# Substitutions in a minibinder against a Sphingomonas peptidase S24-like protein

An aspartate in a loop of the target, a peptidase S24-like protein from Sphingomonas, hydrogen bonds to the backbone at the start of the binder's helix. Alongside that helix, a strand of the 88-residue minibinder pairs with a target strand.

Target sequence: MAEMLDLVPVASIDLAYGMGGTFADGHVSVEVMHFPRQWIEAMTRTPPAALTWARGRGNSMSPTIEDDDIVLIDRSDRSVKDQDAIWAFTIGDIAMMKRLRIRGETVTILSDNDRVPPDKAHPDEINVVGRVSHIIKRL

Starting binder sequence: GRRRNLRNVKIKPDVYAFINPDDPDLVDIDIPVTVTDEDAGETTEFTVPRTIVKPSNFGIQGVAFNAAFDADDILLEVDAAVERRRAQ

Predicted structure:
Amino acid sequence: MAEMLDLVPVASIDLAYGMGGTFADGHVSVEVMHFPRQWIEAMTRTPPAALTWARGRGNSMSPTIEDDDIVLIDRSDRSVKDQDAIWAFTIGDIAMMKRLRIRGETVTILSDNDRVPPDKAHPDEINVVGRVSHIIKRL
Amino acid sequence: GRRRNLRNVKIKPDVYAFINPDDPDLVDIDIPVTVTDEDAGETTEFTVPRTIVKPSNFGIQGVAFNAAFDADDILLEVDAAVERRRAQ
């Protein structure tokens, strides 16, 4: 009895390309990977088309996200109402994954590494891509 | 045309963004796509172009990231382009 294979596409990106670009050009490498639908549905109710795998870079979210950790971004959740959550966003030419606290005209950008001081931005400078819903940890 | 088994097809849609050379308020986004059919040993390359008004708060790399994160549109356009090439 043959088992039917039900695969769904999910995009994958490497955030290393978010470490500053030229004024003239922007570039992001994307790979579309296929996963069993059942495996994706076991992790999240978010449709696969609204998901993005990303690879973290740097130590600013240590120990929560370590360098080279793989995360799943839920792009269907872009409204920063849960200020305990980690958000994926762009600011200028940089993509980041940080905690965001929005208060009036100020967004505070919070790193989990206590050696990294908070940063501040105007809400109009930030484009929220989605919520980091899963982190794949090596134990 | 030939029928492919999509299970072994790799799709790599890169995203490039650049200021339109004729209008600095516009950004051109090119999505070059490489489709590799590993079973047939075939590689197809094409580009999906689009042009948008530059968002005032984005740098050009930020535009590229946002286009890449909008996977629905990328996957839909890639699927359409692949189907057009099968139909010749």

Every structure here, and every gain, loss or lack of change, is computed rather than measured. Each variant is made from and compared with the parent, meaning the best design so far.

## 1. V15A

Q: Binder Val15 pairs its backbone with target Val28. What does V15A do?

A: Predicted affinity decreases sharply, and no reliable complex emerges. Alanine favors strands less than valine, which may undermine the pairing. The starting design remains the parent.

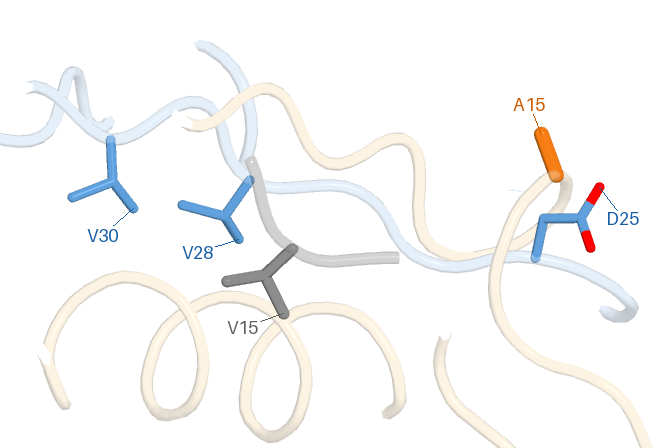
V15A laid onto the parent's pose, with the old side chain gray, the new one orange, and target Asp25, Val28 and Val30 blue. Throughout, dashed lines are the polar contacts of just the one model drawn; the text counts only contacts that most of the models share.

## 2. N8P

Q: Asn8, in a binder loop, has no lasting contact with the target. How does N8P fare?

A: It is predicted to be strongly deleterious in this parent and is dropped. The binder's placement is uncertain, so contacts offer no explanation.

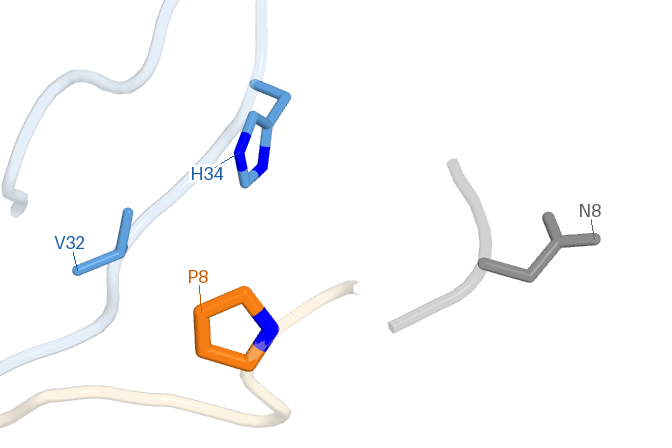
N8P overlaid on the parent's pose, near target Val32 and His34.

## 3. A17Y

Q: The backbone of binder Ala17 hydrogen bonds to that of target Gly26. What follows from A17Y?

A: The variant is far inferior by the score and is set aside. It has no dependable binding mode; perhaps the large ring is hard to accommodate at this end of the strand.

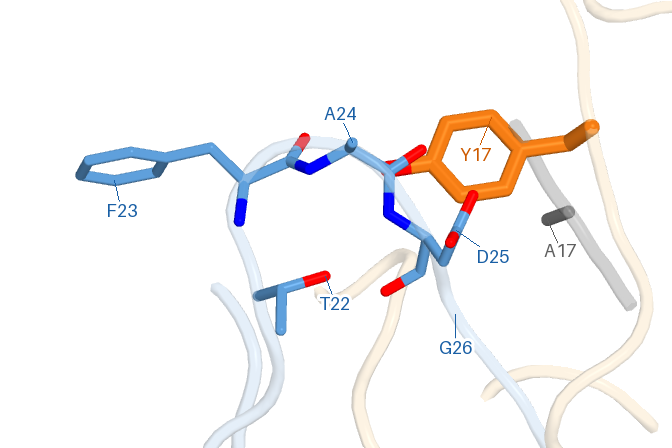
A17Y superimposed on the parent's pose, beside target Thr22 through Gly26.

## 4. A68P

Q: Ala68, in the binder helix, rests against target Val28. What is the effect of A68P?

A: The variant is predicted to bind much worse, and Ala68 stays. No convincing complex forms, plausibly because proline lacks the backbone amide hydrogen needed in mid-helix.

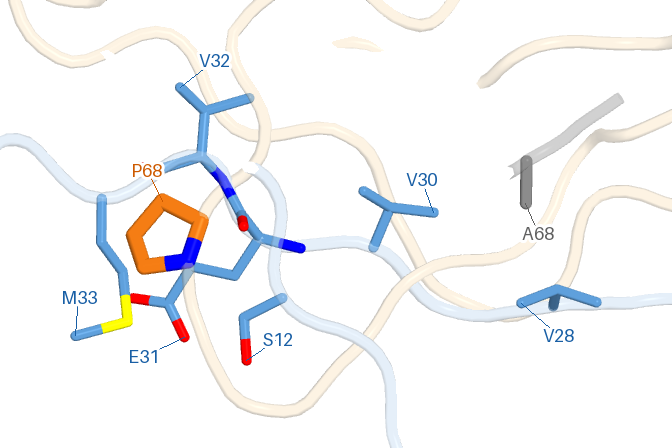
A68P placed on the parent's pose, with target residues including Val28, Val30 and Val32.

## 5. F58Q

Q: Binder loop residue Phe58 lies against target Asn127. What happens with F58Q?

A: Predicted affinity increases, making this the new parent. Gln58 still meets Asn127, and an amide may suit that polar neighbor better than a ring does. Elsewhere, binder Asp72 gains a salt bridge to target Arg75, while binder Phe69 leaves target Ile73.

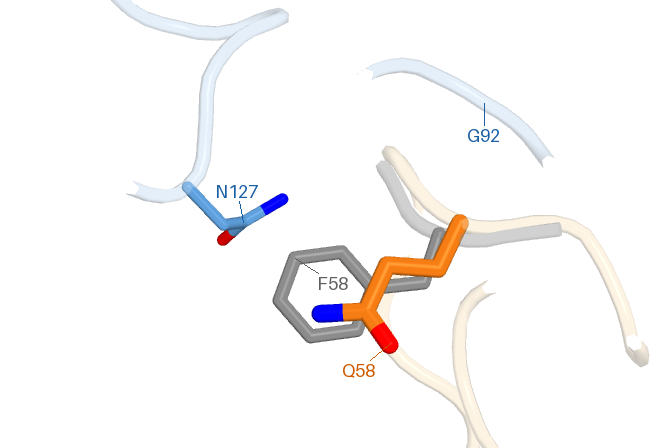
F58Q with target Gly92 and Asn127.

## 6. N57T

Q: Binder Asn57 hydrogen bonds to target Asn127 and the backbone of Asp124. Does N57T matter?

A: It is predicted to be neutral and is not kept. Threonine retains the Asp124 bond and nestles against Asp124 and Glu125, possibly offsetting the lost Asn127 bond.

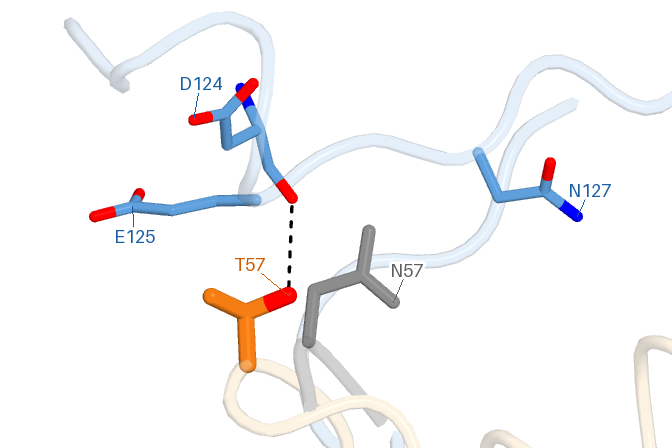
N57T with target Asp124, Glu125 and Asn127.

## 7. P13Y+A17Y

Q: Binder Pro13 pairs with target Val30 and touches both it and Val32, while binder Ala17 pairs with target Gly26. What does P13Y+A17Y do?

A: The variant is predicted to bind worse and is discarded. Tyr13 keeps Val30 but loses Val32. Tyr17 touches and hydrogen bonds to Gly26, though the backbone pairing there disappears, as do some nearby helix contacts. Crowding is plausible, but neither substitution can be singled out.

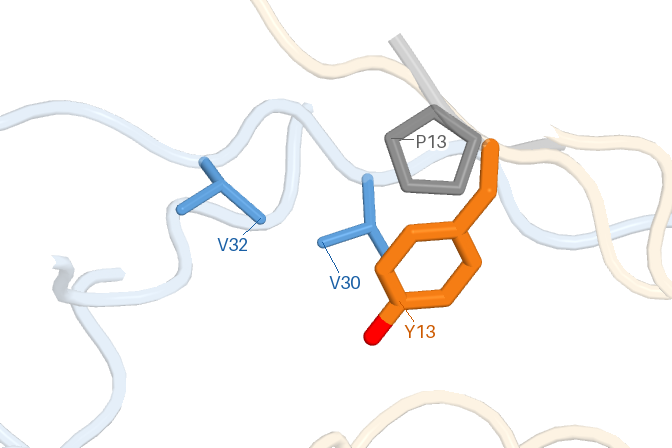
P13Y with target Val30 and Val32.

## 8. P13A

Q: What if the same binder proline, beside target Val30 and Val32, undergoes P13A?

A: This is predicted to be beneficial and is carried forward. Ala13 keeps only the backbone bond to Val30, so the gain may reflect a more regular strand without proline. Binder Asn57 and Phe69 also pick up target Glu125 and Ile73, respectively.

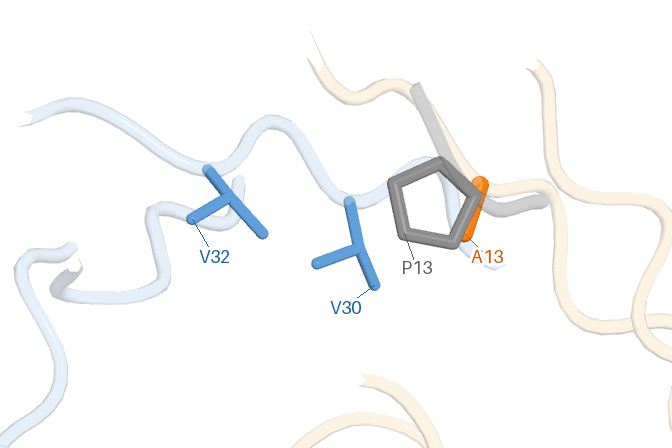
P13A with target Val30 and Val32.

## 9. K10R

Q: Binder Lys10 only grazes target Glu31. How does K10R compare?

A: Predicted affinity is essentially unchanged, so lysine stays. Arginine finds no stable partner, suggesting that this side chain adds little to the interface.

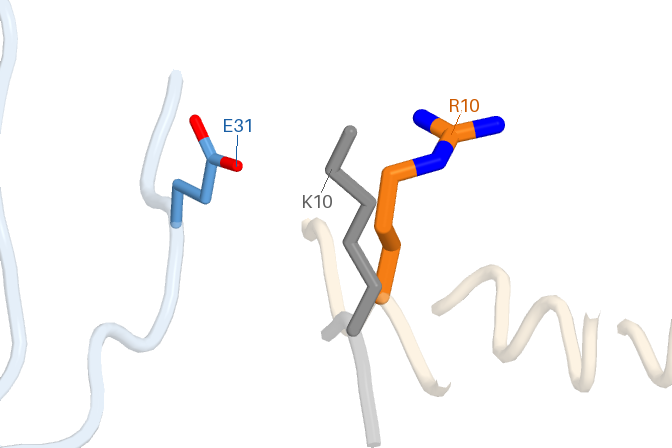
K10R with target Glu31.

## 10. N66M

Q: Asn66, in the binder helix, hydrogen bonds to target Thr90 and Asn127. What comes of N66M?

A: The variant is about level by the score, and the parent stands. Methionine lies against target Thr90, Asn127 and Val129, so nonpolar contact may compensate for the lost hydrogen bonds.

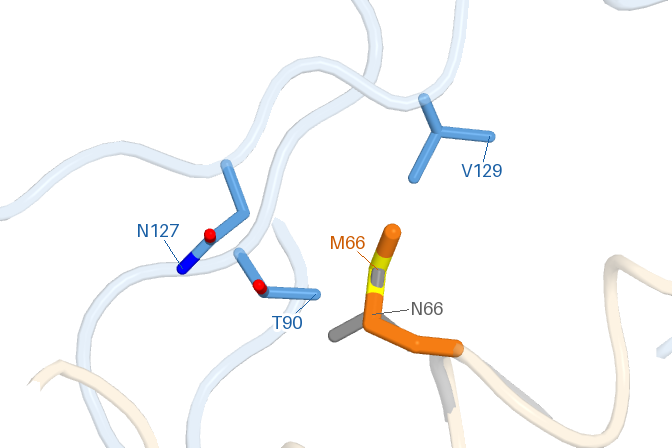
N66M with target Thr90, Asn127 and Val129.

## 11. A13G

Q: Binder Ala13 meets target Val30 through its backbone. What does A13G change?

A: The effect is predicted to be neutral, and alanine is retained. Glycine makes the same backbone bond, implying that the methyl group is dispensable.

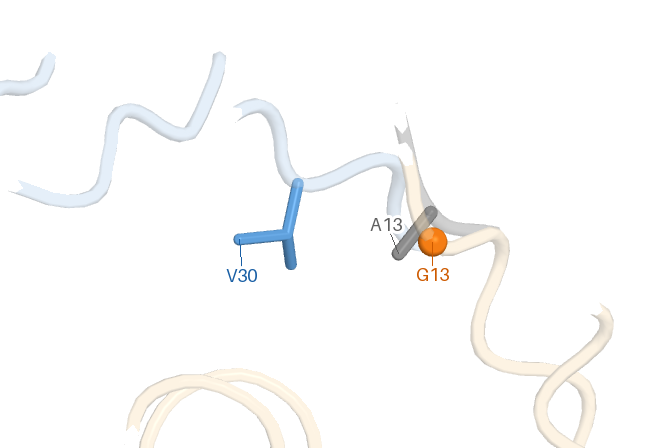
A13G with target Val30.

## 12. N8P

Q: Binder Asn8 still lacks a consistent target partner. How does N8P fare in a parent carrying P13A+F58Q?

A: Here it is predicted to bind better, and it becomes the parent. Pro8 sits against target Leu7 and His34, and may stiffen the loop leading into the strand. Binder Phe65 also reaches target Ile94. The contrast with variant 2 suggests that this proline depends on one or both intervening substitutions.

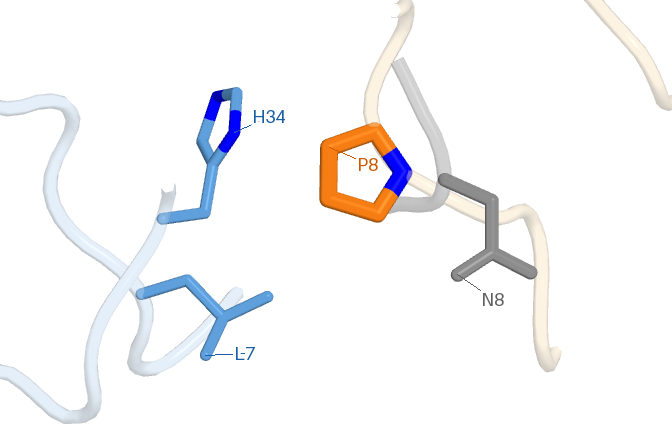
N8P with target Leu7 and His34.

## 13. V15L+D72A

Q: Binder Val15 pairs with target Val28, and binder Asp72 forms a salt bridge with target Arg75. What results from V15L+D72A?

A: The variant is superior by the score, and both substitutions are kept. Leu15 preserves the pairing and adds packing against Val28. Ala72 only brushes the target, while binder Asp73 takes over the salt bridge. Added hydrophobic contact may help, but the two effects cannot be separated.

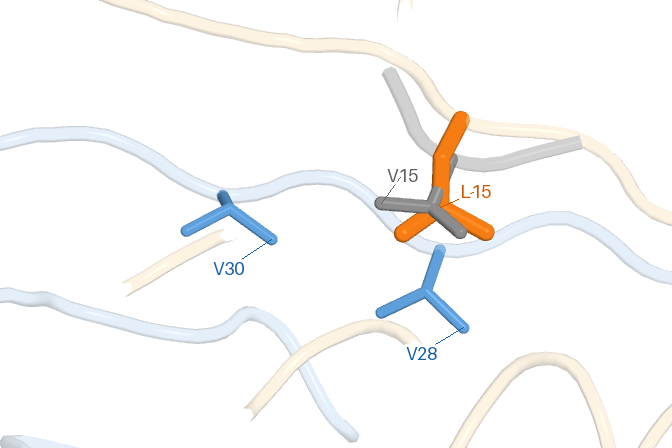
V15L with target Val28 and Val30.

## 14. G62K

Q: Gly62, early in the binder helix, hydrogen bonds through its backbone to target Asp93. What does G62K do?

A: Predicted affinity decreases, so glycine stays. Lys62 contacts target Thr90 and Asn127, but the backbone bonds from binder positions 60 and 62 to Asp93 are lost. The long side chain probably nudges the helix away from that loop.

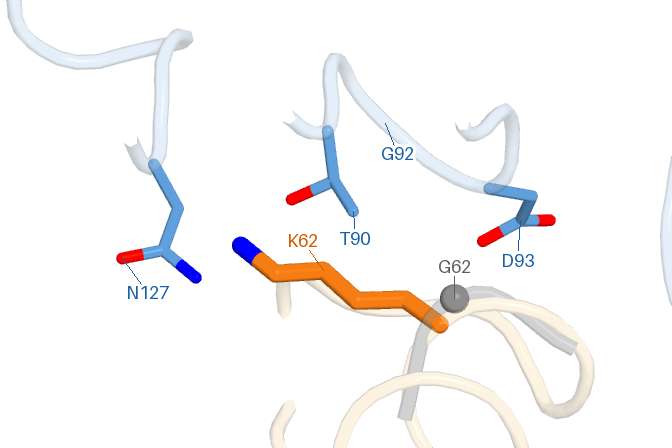
G62K with target Thr90, Gly92, Asp93 and Asn127.

## 15. Q58M

Q: Binder Gln58 now makes only glancing contact with target Gly92 and Asn127. What about Q58M?

A: It is predicted to be neutral and is not adopted. Methionine merely skims Gly92. The earlier gain here may therefore owe more to removing the ring than to adding polarity.

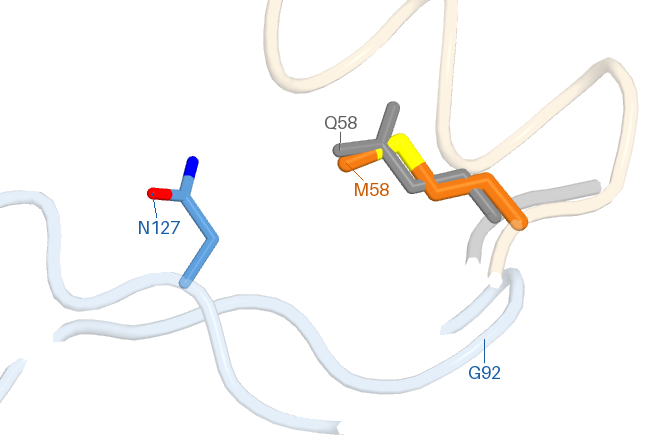
Q58M with target Gly92 and Asn127.

## 16. Y16F+D79I

Q: Binder Tyr16 leans on target His27, while binder Asp79 touches target Pro9 and hydrogen bonds to His34. How does Y16F+D79I compare?

A: The pair is predicted to be deleterious, leaving the parent in place. Phe16 keeps His27, and Ile79 contacts target Pro9 and Val32 but lacks the His34 bond. That loss is a possible cause, although neither substitution is tested alone.

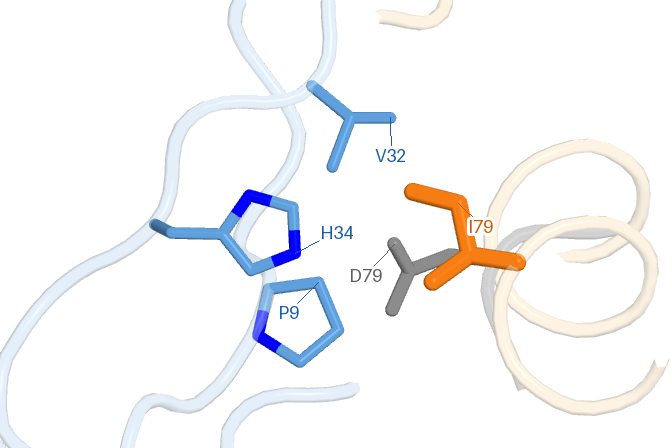
D79I with target Pro9, Val32 and His34.

## 17. A13Y

Q: Binder Ala13 remains paired with target Val30. What happens with A13Y?

A: Predicted affinity decreases steeply, and the variant is dropped. Tyr13 keeps the backbone bond and presses against Val30, but binder Lys12 and Leu15 lose their packing with target Glu31 and Val28. As may be true in variant 7, the ring seems to disturb its neighbors.

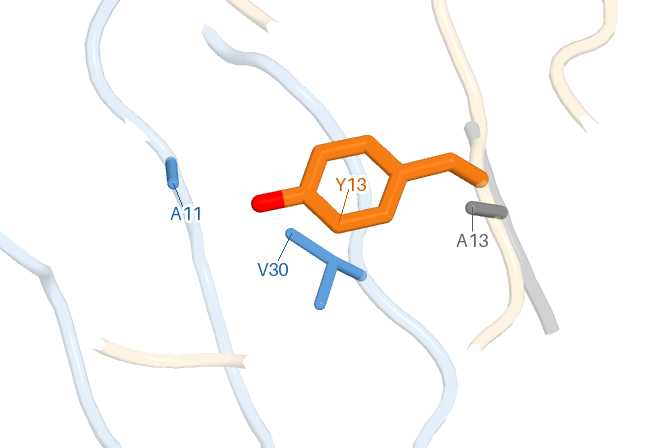
A13Y with target Ala11 and Val30.

## 18. F18R

Q: Binder Phe18 is just within reach of target Ala24 and Asp25. What is the effect of F18R?

A: The variant is predicted to bind about as well as the parent, which is retained. Arg18 forms a salt bridge with Asp25, whose benefit may be offset by stripping water from both charges.

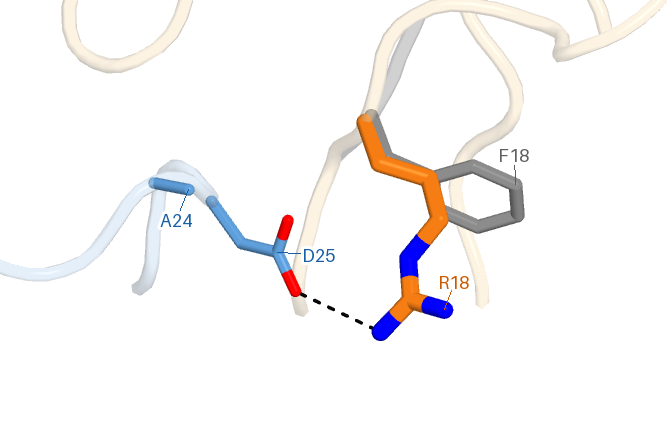
F18R with target Ala24 and Asp25.

## 19. F65Y

Q: Binder Phe65 sits among target Leu15, Val28, Asp93, Ile94 and Ala95. What does F65Y do?

A: It is predicted to be neutral, and phenylalanine stays. Tyrosine touches the same residues, suggesting that the shared ring does the work.

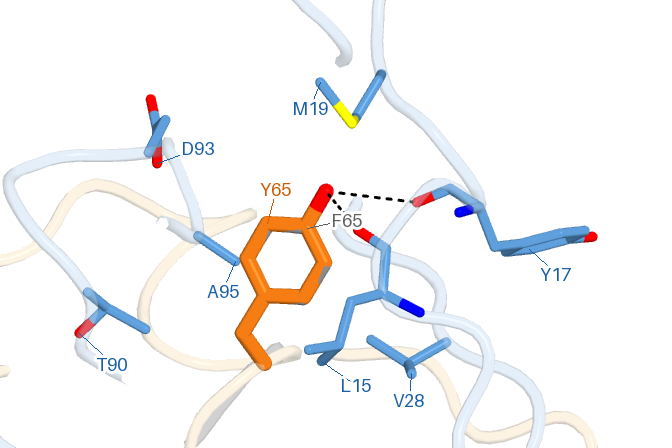
F65Y with target residues including Leu15, Val28, Asp93 and Ala95.

## The final design and what the target wants

The best design is variant 13, which carries N8P+P13A+V15L+F58Q+D72A. It is predicted to bind far better than the start, with a confidently modelled interface.

Final binder sequence: GRRRNLRPVKIKADLYAFINPDDPDLVDIDIPVTVTDEDAGETTEFTVPRTIVKPSNQGIQGVAFNAAFDAADILLEVDAAVERRRAQ

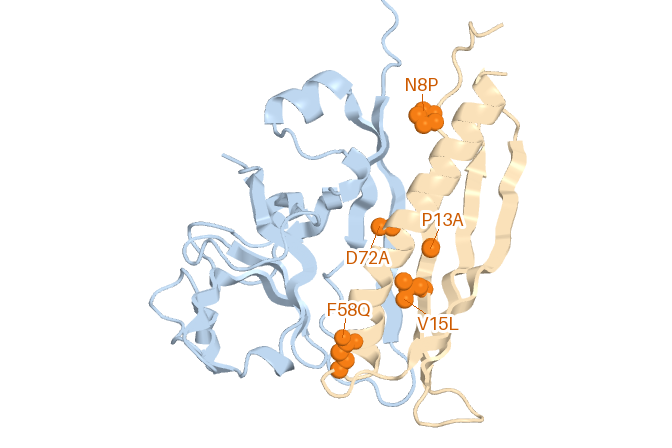
The final complex, with the target pale blue, the binder pale orange, and side chains that differ from the start as orange spheres.

The predictions favor a binder strand whose positions 11, 13, 15 and 17 pair with target Val32, Val30, Val28 and Gly26. They prefer alanine or glycine at 13 and alanine over tyrosine at 17. Position 15 suits a hydrophobic side chain larger than alanine, with leucine tested only alongside D72A. Proline at 8 is favored once P13A+F58Q is present.

In the binder helix, they favor glycine at 62, where the backbone meets target Asp93, and accept either aromatic ring tried at 65. Binder Phe69, Leu75 and Leu76 supply further packing, while binder Asp73 and Asp79 engage target Arg75 and His34. In the preceding loop, glutamine or methionine at 58 is preferred to phenylalanine.

The predictions argue against tyrosine at binder positions 13 and 17, alanine at 15, lysine at 62, proline at 68, and Y16F+D79I together. They also show that a new contact, even a salt bridge, need not raise predicted affinity.